# Fitting a minibinder to a Bacteroidota N-acetyltransferase domain protein

The chemical problem at this site is a mixed surface. Helical stretches offer glycine, alanine and leucine, with little for a side chain to grip, while charged groups and exposed backbone lie close by. A binder has to cover the nonpolar parts without stranding polar atoms away from water.

The target is an N-acetyltransferase domain-containing protein from Bacteroidota, possibly just one domain of it: MDNLHYRTMRAGDQEVVKGMILAFYEEAGGGEFMNAGMVERTFEQLARHPDYGSVVVFEAAGRIIGYALLINFWSNEYGGIVLNIDELYVVPDRRGGGVGTAFIGHLAAGHLGDFAALKLEVLPYNRRALRLYQKLGFEKSDRDFLMRVKPWEGRPQP

The starting design is an 87-residue minibinder: RTRVRVRFRDDGEVVTIESTALLNTFQRSSGATLYVFEAEDEDGDTYLAFVSVKDDTGRVSDVLVIRQSDGVAFEDENIDVVFLDEQ

The two are predicted to dock like this:
């Protein structure tokens, strides 16, 4: 009941959001491959290159209760900007109440800018979220996602 | 289709919302069109309504309503949808 709203992260939010990003990776099983320095580098990159994307904070009653990391790109196939929800996190005590789904609905409504497509990744075990995202218009890709990672300074080594 | 009325239940109470704007449309690969409406109830509380309509039959195939104040979603199969465009 606390007036949920979405806004771009401000400099004063960075410590809270950094903590949430670290928690996001810890929960996903990749926490050993994410650290504060990597998060700070991402914030610096988005500040210098706002066309790369942004961090949106979810706020209720003056409390940040989650975030989304949008990493956007131009798509020749769709003829425009793809809004890519790269990370989506809601604090544990607010999960199951619809905050994440409502954020995605907010994007789909055009409230955070125009787009040619929305993109997200969902783990297959999250069946309720997948069903709700399909009601929001998402369709499963018929293509594999392949990644070849180049080593870089600052990335934790095996 | 640019106007809609939706009725759904919120904890047993019937809520009626009417669109104030058609915000977006998306063509689905399944042969349906998804309409995204902004809407209000009689108290002025705002909602988003996502309504999928089968292109071949004109029938509503799926509905999701989101109350914007708290993000609560309503997806009951008994949600009633009426398009108000034709006079």
């Amino acid at each position: 009941m606390d007036n949920l709203h979405y806004r771009t992260m401000r400099a004063g939010d960075q410590e809270v959001v950094k903590g949430m990003i670290l928690a996001f990776y810890e929960e996903a099983g990749g926490g050993e491959f994410m650290n504060a320095g990597m998060v700070e580098r991402t914030f610096e990159q988005l500040a210098r290159h706002p066309d790369y994307g942004s961090v949106v904070v979810f706020e209720a009653a003056g409390r940040i209760i989650g975030y989304a990391l949008l990493i956007n790109f131009w798509s020749n196939e769709y003829g425009g900007i793809v809004l890519n929800i790269d990370e989506l996190y809601v604090v544990p005590d607010r999960r199951g109440g619809g905050v994440g789904t409502a954020f995605i609905g907010h994007l789909a409504a055009g409230h955070l800018g125009d787009f040619a497509a929305l993109k997200l990744e969902v783990l297959p075990y999250n069946r309720r979220a997948l069903r709700l995202y399909q009601k929001l218009g998402f369709e499963k890709s018929d293509r594999d996602f392949l990644m070849r990672v180049k080593p870089w300074e600052g990335r934790p080594q095996p | 289709r640019t106007r809609v009325r939706v009725r759904f239940r919120d904890d047993g109470e019937v809520v009626t919302i009417e669109s104030t704007a058609l915000l977006n449309t998306f063509q689905r690969s399944s042969g349906a069109t998804l309409y995204v409406f902004e809407a209000e109830d009689e108290d002025g509380d705002t909602y988003l309504a996502f309504v999928s309509v089968k292109d071949d039959t004109g029938r509503v195939s799926d509905v999701l309503v989101i109350r914007q104040s708290d993000g609560v979603a309503f997806e009951d199969e008994n949600i009633d949808v009426v398009f108000l465009d034709e006079q």

All structures here are computed, and the effect of each swap is inferred from a prediction rather than measured. Each trial is compared with the parent sequence, meaning the best design up to that point.

## Trial 1: p.Ser30Lys

Binder Ser30 sits in a loop and only grazes target Glu139. Swapping it for lysine leaves predicted binding essentially unchanged, so the parent sequence stays.

Lys30 finds no consistent partner on the target. Opposite charges might be expected to pair, but a flexible lysine on a loop can probably remain in water just as easily.

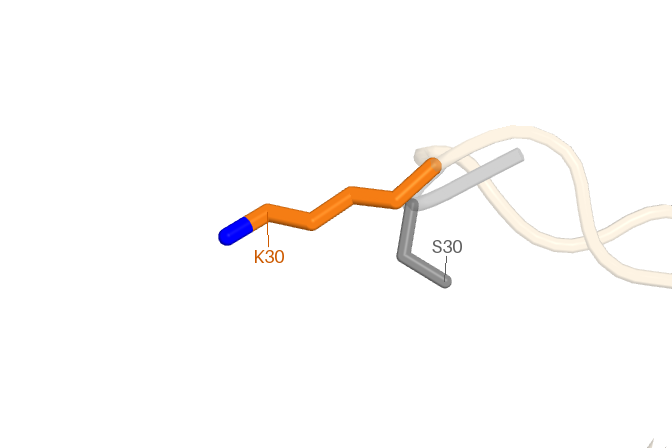
In this view of p.Ser30Lys, the old side chain is gray and the new one orange; target residues are blue in the close-ups, but none is near enough to appear here. In every panel, a dashed line is a polar contact in that particular model; only those that persist from model to model count as bonds in the text.

## Trial 2: p.Ala73Val

Binder Ala73, on strand 6, has no lasting contact with the target. Valine in its place is predicted to strengthen binding, and the swap enters the parent sequence.

Val73 rests against Thr101 on a target helix. Its extra methyl groups probably bridge a gap that alanine leaves open, and β-branched residues suit strands. The gain comes even though binder Leu64 loses contact with target Leu136 and binder Glu75 no longer packs against target Lys135.

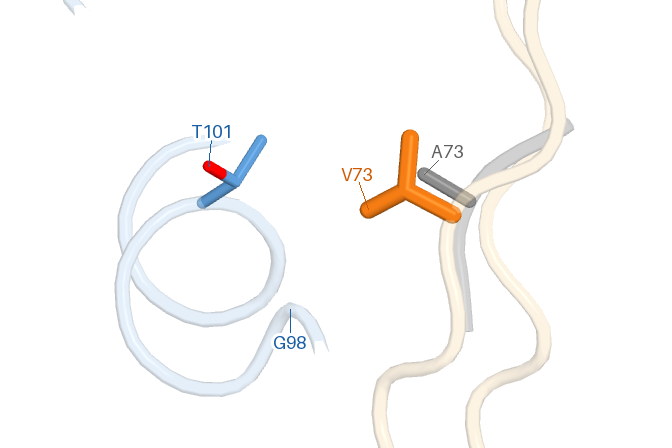
The p.Ala73Val swap is shown with target Gly98 and Thr101.

## Trial 3: p.Asp70Thr + p.Glu75Ser

Both positions are in binder loops. Asp70 brushes target Asp2, Leu4, Gly97 and Val99. Glu75, in the current parent sequence, forms salt bridges with target Arg131 and Lys135 and lies against Leu132. Together, the swaps are predicted to strengthen binding, and both are kept.

Thr70 stays in light contact with Asp2, Leu4 and Val99. Ser75 packs against Lys135, and binder Leu64 regains target Leu136. Removing an acid near Asp2 may ease repulsion, or the smaller serine may let the surfaces settle together. Neither swap can be credited alone, but the salt bridges from Glu75 are evidently dispensable in this combination.

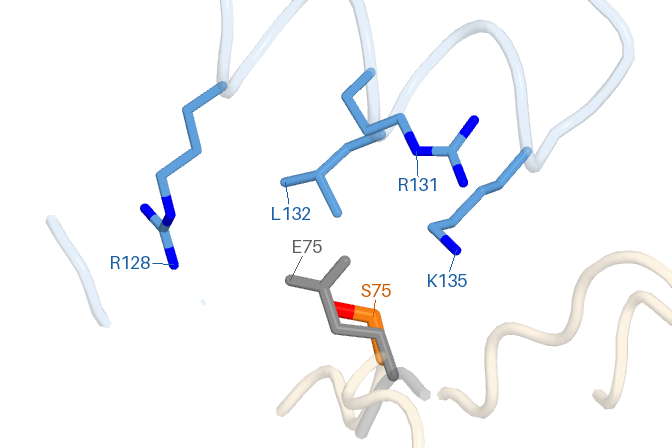
The p.Glu75Ser swap is shown with target Arg128, Arg131, Leu132 and Lys135.

## Trial 4: p.Asn24Gln + p.Gln68Leu

Binder Asn24, on strand 2, hydrogen-bonds to the backbone of target Ala108. Binder Gln68, in a loop, skims target Leu4, His106 and His111. Predicted binding holds about level with this pair, and neither swap is kept.

The longer Gln24 hydrogen-bonds to the backbone of both Ala108 and Ala109 and packs against the latter. Leu68 meets His106, and binder Ser75 gains a backbone hydrogen bond to target Lys135. The added contacts bring no evident benefit, perhaps because ordering a longer side chain has its own cost.

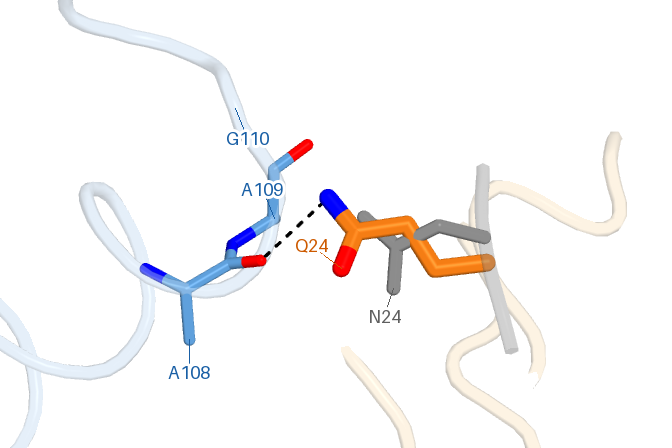
The p.Asn24Gln swap is shown with target Ala108, Ala109 and Gly110.

## Trial 5: p.Gln68Leu

This trial isolates the swap at binder Gln68, with its glancing contacts to target Leu4, His106 and His111. Again the prediction hardly moves, and the parent sequence is retained.

Leu68 lies against His106, while binder Leu48 picks up target Gly105. The leucine may be too exposed to gain much from burial. The result also suggests that the previous pair does not hide a gain cancelled by a loss.

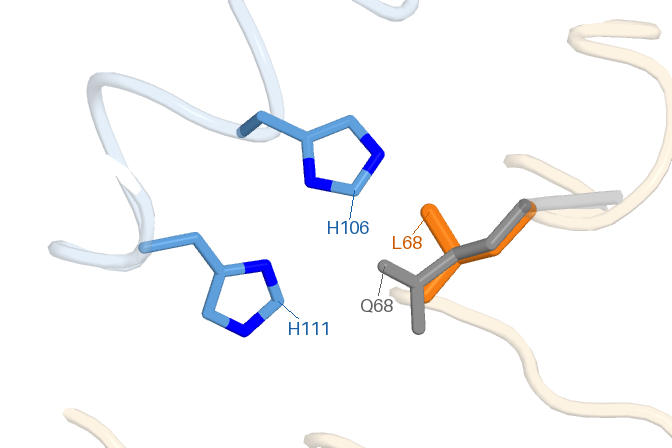
The p.Gln68Leu swap is shown with target His106 and His111.

## Trial 6: p.Thr70Asp + p.Ser75Asp

Binder Thr70 lightly touches target Asp2, Leu4 and Val99, and binder Ser75 packs against target Lys135. Making both aspartate is predicted to weaken binding, so the pair is discarded.

Asp70 grazes Asp2, Leu4 and Gly97, while Asp75 has no stable target contact. Binder Asp76 forms a salt bridge with Lys135, but that does not compensate. As in trial 3, the version without acids at these positions is favored. Repulsion from Asp2 or the cost of drawing a carboxylate out of water could explain it, though the two positions remain unseparated.

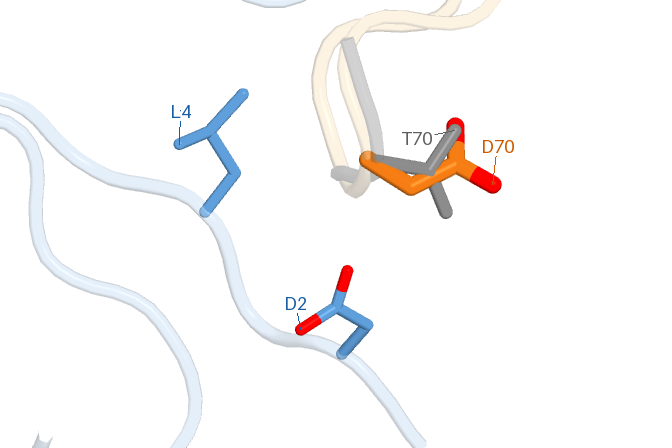
The p.Thr70Asp swap is shown with target Asp2 and Leu4.

## Trial 7: p.Asp62Glu

On binder strand 5, Asp62 packs against target Lys135 and forms a salt bridge with it. Lengthening it to glutamate makes no appreciable difference to predicted binding, and Asp62 stays.

Glu62 keeps the packing without the salt bridge. Binder Ser75 trades its packing on Lys135 for a backbone hydrogen bond. A negative charge near the lysine may be enough, without an exact pairing geometry.

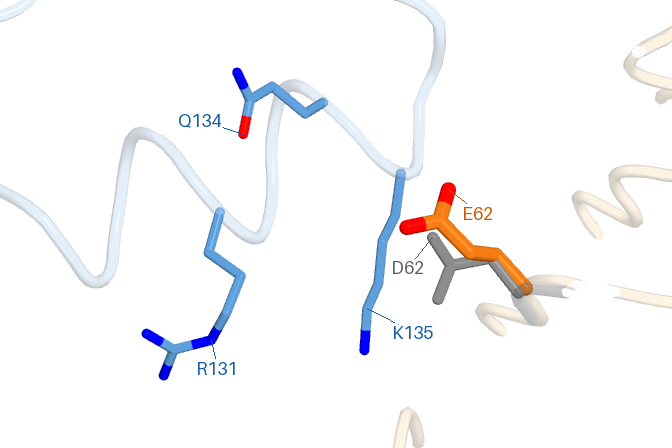
The p.Asp62Glu swap is shown with target Arg131, Gln134 and Lys135.

## Trial 8: p.Leu64Arg

Binder Leu64, also on strand 5, nestles against target Lys135 and Leu136. Arginine here is predicted to weaken binding sharply, and the swap is dropped.

The variant cannot be placed reliably on the target, so there are no new contacts to read. Leucine suits both Leu136 and the hydrocarbon stem of Lys135. Arginine probably pushes a bulky positive group into that nonpolar contact, beside a lysine of like charge.

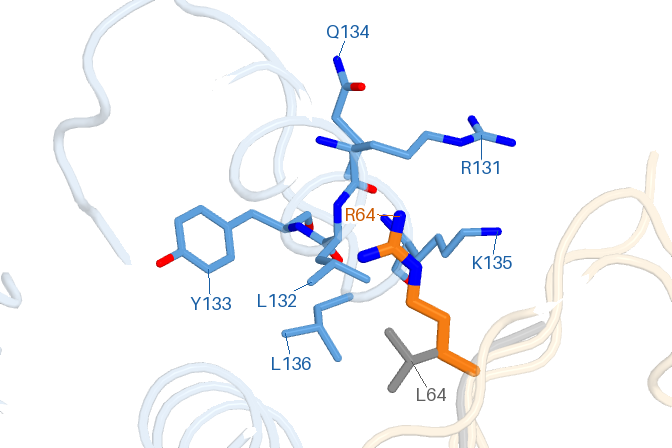
The p.Leu64Arg variant is laid onto the parent's pose, with target Arg131 through Leu136 drawn.

## Trial 9: p.Val36Ile

Binder Val36, on strand 3, sits against target Ala109. With isoleucine, predicted binding is much the same, so valine remains.

Ile36 reaches Ala108 as well as Ala109, but binder Leu23 loses its contact with Ala109. The added carbon seems to redistribute packing over this small patch without improving it.

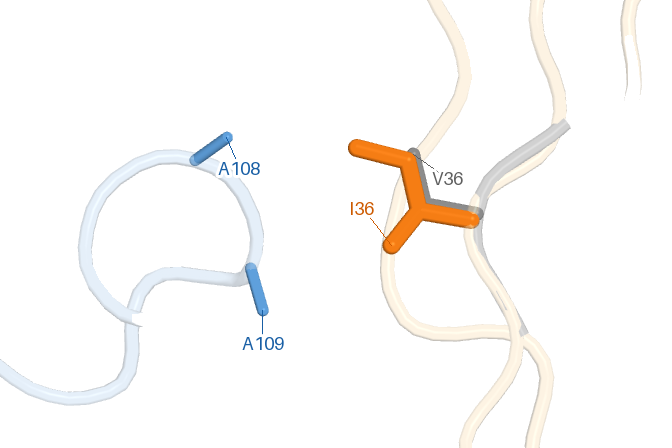
The p.Val36Ile swap is shown with target Ala108 and Ala109.

## Trial 10: p.Asp62Trp

Binder Asp62, which packs and pairs with target Lys135, now becomes tryptophan. The swap is predicted to weaken binding substantially and is not kept.

Trp62 lies against target Gln134 and Lys135. Binder Arg28 gains a salt bridge to target Glu139, and binder Ser75 switches from packing on Lys135 to a backbone hydrogen bond. These contacts alone do not explain so large a loss. Since glutamate is tolerated, the missing negative charge, the ring's bulk or both are plausible causes.

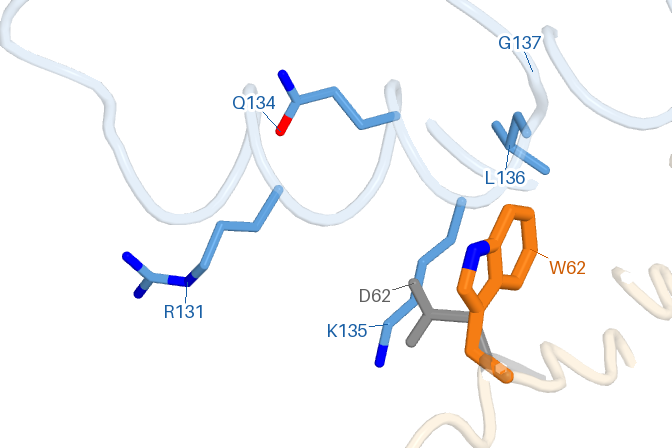
The p.Asp62Trp swap is shown with target Arg131, Gln134, Lys135, Leu136 and Gly137.

## Trial 11: p.Asn24Gln + p.Arg28Leu

On binder strand 2, Asn24 and Arg28 hydrogen-bond to the target backbone at Ala108 and Gln134, respectively. This combination is predicted to weaken binding severely, and the parent sequence stands.

No dependable bound arrangement emerges. Gln24 is tolerated in trial 4, which casts suspicion on Leu28: a branched nonpolar side chain may fit poorly beside exposed backbone. Leu28 is not tested alone, however, so the combination could be responsible.

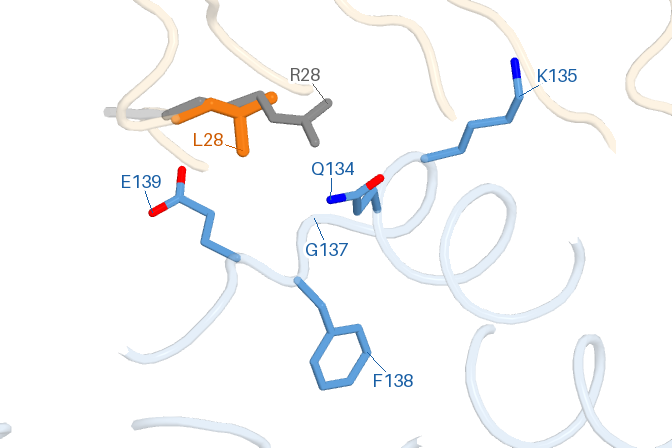
The variant containing p.Arg28Leu is laid onto the parent's pose, with target Gln134, Lys135, Gly137, Phe138 and Glu139 drawn.

## Trial 12: p.Asp62Lys

This swap reverses the charge of binder Asp62, the salt-bridge partner of target Lys135. Predicted binding weakens by a wide margin, and aspartate is retained.

The model yields no trustworthy placement for the variant. Repulsion is a likely cause, with Lys135 and nearby target Arg131 both positive. Taken with the glutamate and tryptophan results, this points to a preference for an acid at position 62.

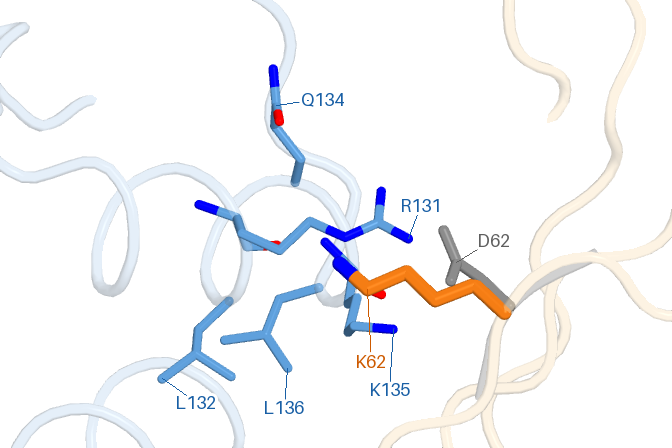
The p.Asp62Lys variant is laid onto the parent's pose, with target Arg131, Leu132, Gln134, Lys135 and Leu136 drawn.

## Trial 13: p.Leu23Ile

Binder Leu23, on strand 2, rests on target Ala109. Its isomer isoleucine has little effect on predicted binding and is not adopted.

Ile23 keeps the Ala109 contact. Binder Asn24 loses its hydrogen bond to target Ala108, while binder Ser75 gains a backbone hydrogen bond to target Lys135. This spot seems indifferent to where the side chain branches.

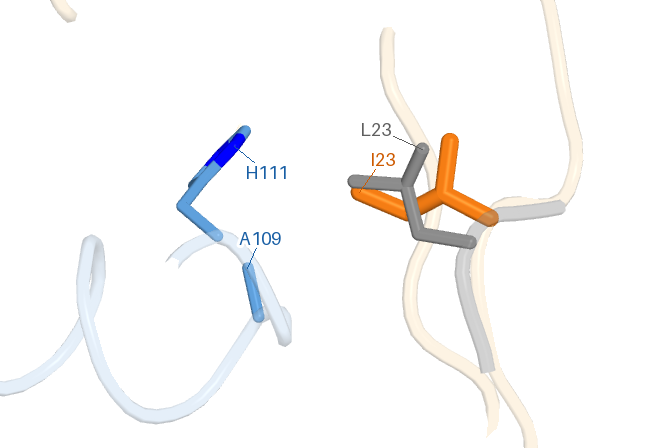
The p.Leu23Ile swap is shown with target Ala109 and His111.

## Trial 14: p.Phe26Lys

Binder Phe26, on strand 2, makes an aromatic contact with target Phe115. Replacing it with lysine is predicted to strengthen binding, and Lys26 joins the parent sequence.

Lys26 runs along Gly137 and forms a salt bridge with Glu139, both in a target loop. Binder Asn24 adds a hydrogen bond to the backbone of target Ala109, which binder Leu23 no longer packs against. Binder Ser75 exchanges packing on target Lys135 for a backbone hydrogen bond.

The lysine's stem can cover the glycine while its tip meets the acid, probably a better match than the ring offers. Placement seems to matter, since lysine at loop position 30 never engages Glu139.

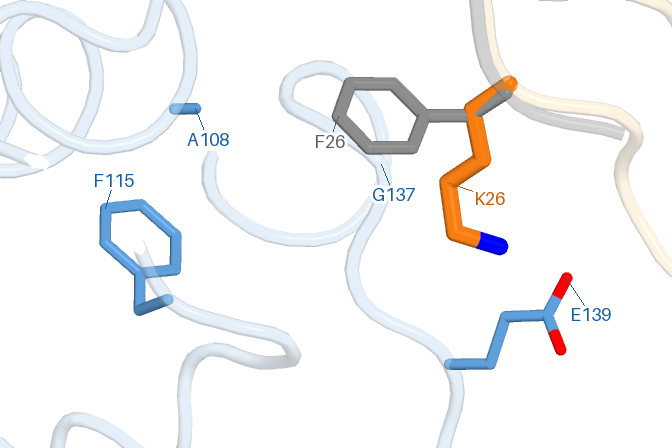
The p.Phe26Lys swap is shown with target Ala108, Phe115, Gly137 and Glu139.

## Trial 15: p.Asp62Glu

In the updated parent sequence, binder Asp62 packs against target Lys135 without a salt bridge. Glutamate once more leaves predicted binding about where it was, and Asp62 stays.

Glu62 makes the same contact. This supports the inference that an acid of either length suits the positive surroundings, even without a direct ion pair.

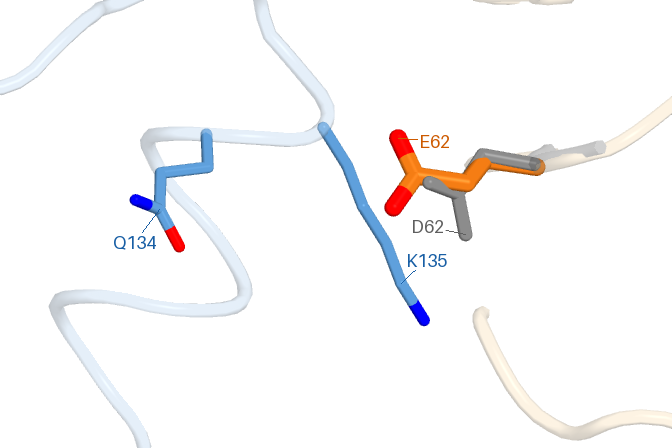
The p.Asp62Glu swap is shown with target Gln134 and Lys135.

## Trial 16: p.Arg28Gln

Binder Arg28 hydrogen-bonds to the backbone of target Gln134. Glutamine is predicted neither to strengthen nor to weaken binding noticeably, so arginine is kept.

Gln28 only brushes target Gln134, Gly137 and Glu139. Arginine's charge and hydrogen bond thus appear dispensable, at least with Lys26 present. A polar side chain may suffice, although the leucine comparison involves a different parent sequence and a second swap.

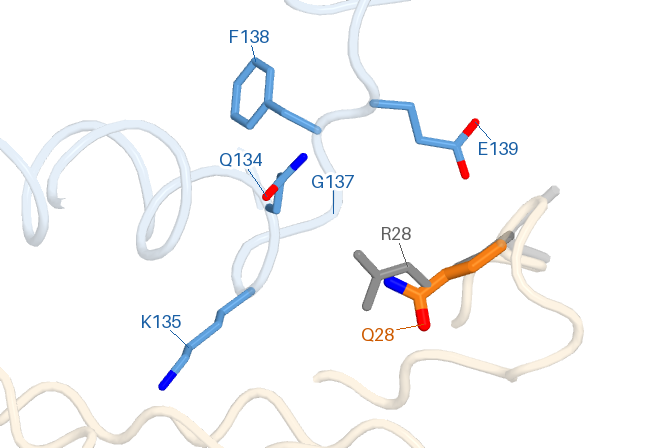
The p.Arg28Gln swap is shown with target Gln134, Lys135, Gly137, Phe138 and Glu139.

## The resulting design

The best design combines p.Phe26Lys + p.Asp70Thr + p.Ala73Val + p.Glu75Ser: RTRVRVRFRDDGEVVTIESTALLNTKQRSSGATLYVFEAEDEDGDTYLAFVSVKDDTGRVSDVLVIRQSTGVVFSDENIDVVFLDEQ

It is predicted to bind far more strongly than the starting design, with a confidently modelled interface.

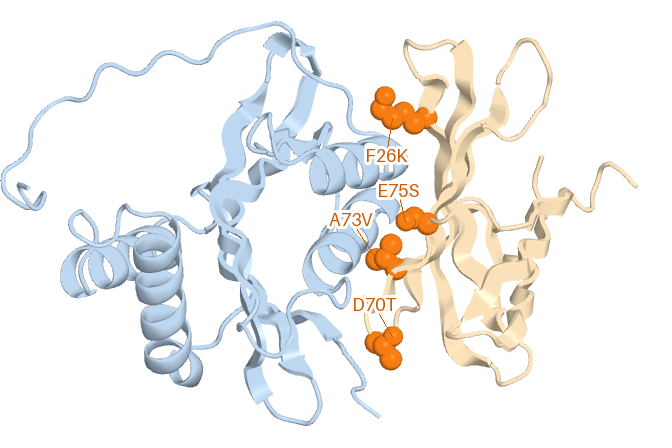
The whole final complex is shown with the target in pale blue, the binder in pale orange and the side chains that differ from the start as orange spheres.

## What this target wants from a binder

The predictions favor nonpolar strand residues against the target's helices. Binder Leu64 covers target Lys135 and Leu136, Val73 meets Gly98 and Thr101, and valine or isoleucine at position 36 serves Ala109. Binder Leu48, Phe50 and Ile66 complete the packing over target Ala102, Gly105, Ala108, Ala109 and Leu136, although none is tested by a swap.

Around that patch, the predictions favor well-placed polar groups: an acid at binder position 62 facing target Lys135, lysine at 26 reaching Glu139, an amide at 24 for the Ala108 and Ala109 backbone, and arginine or glutamine at 28. Binder Ser29 hydrogen-bonds to Glu139 and Ser69 to the backbone of target Asn3 and Leu4, both also untested. The small neutral residues Thr70 and Ser75 are favored as a pair.

The predictions argue against arginine at binder position 64, lysine or tryptophan at 62, acids at both 70 and 75, and Leu28 together with Gln24. Extra contacts alone do not reliably improve predicted binding, so each side chain is best chosen for the size and charge of the surface it faces.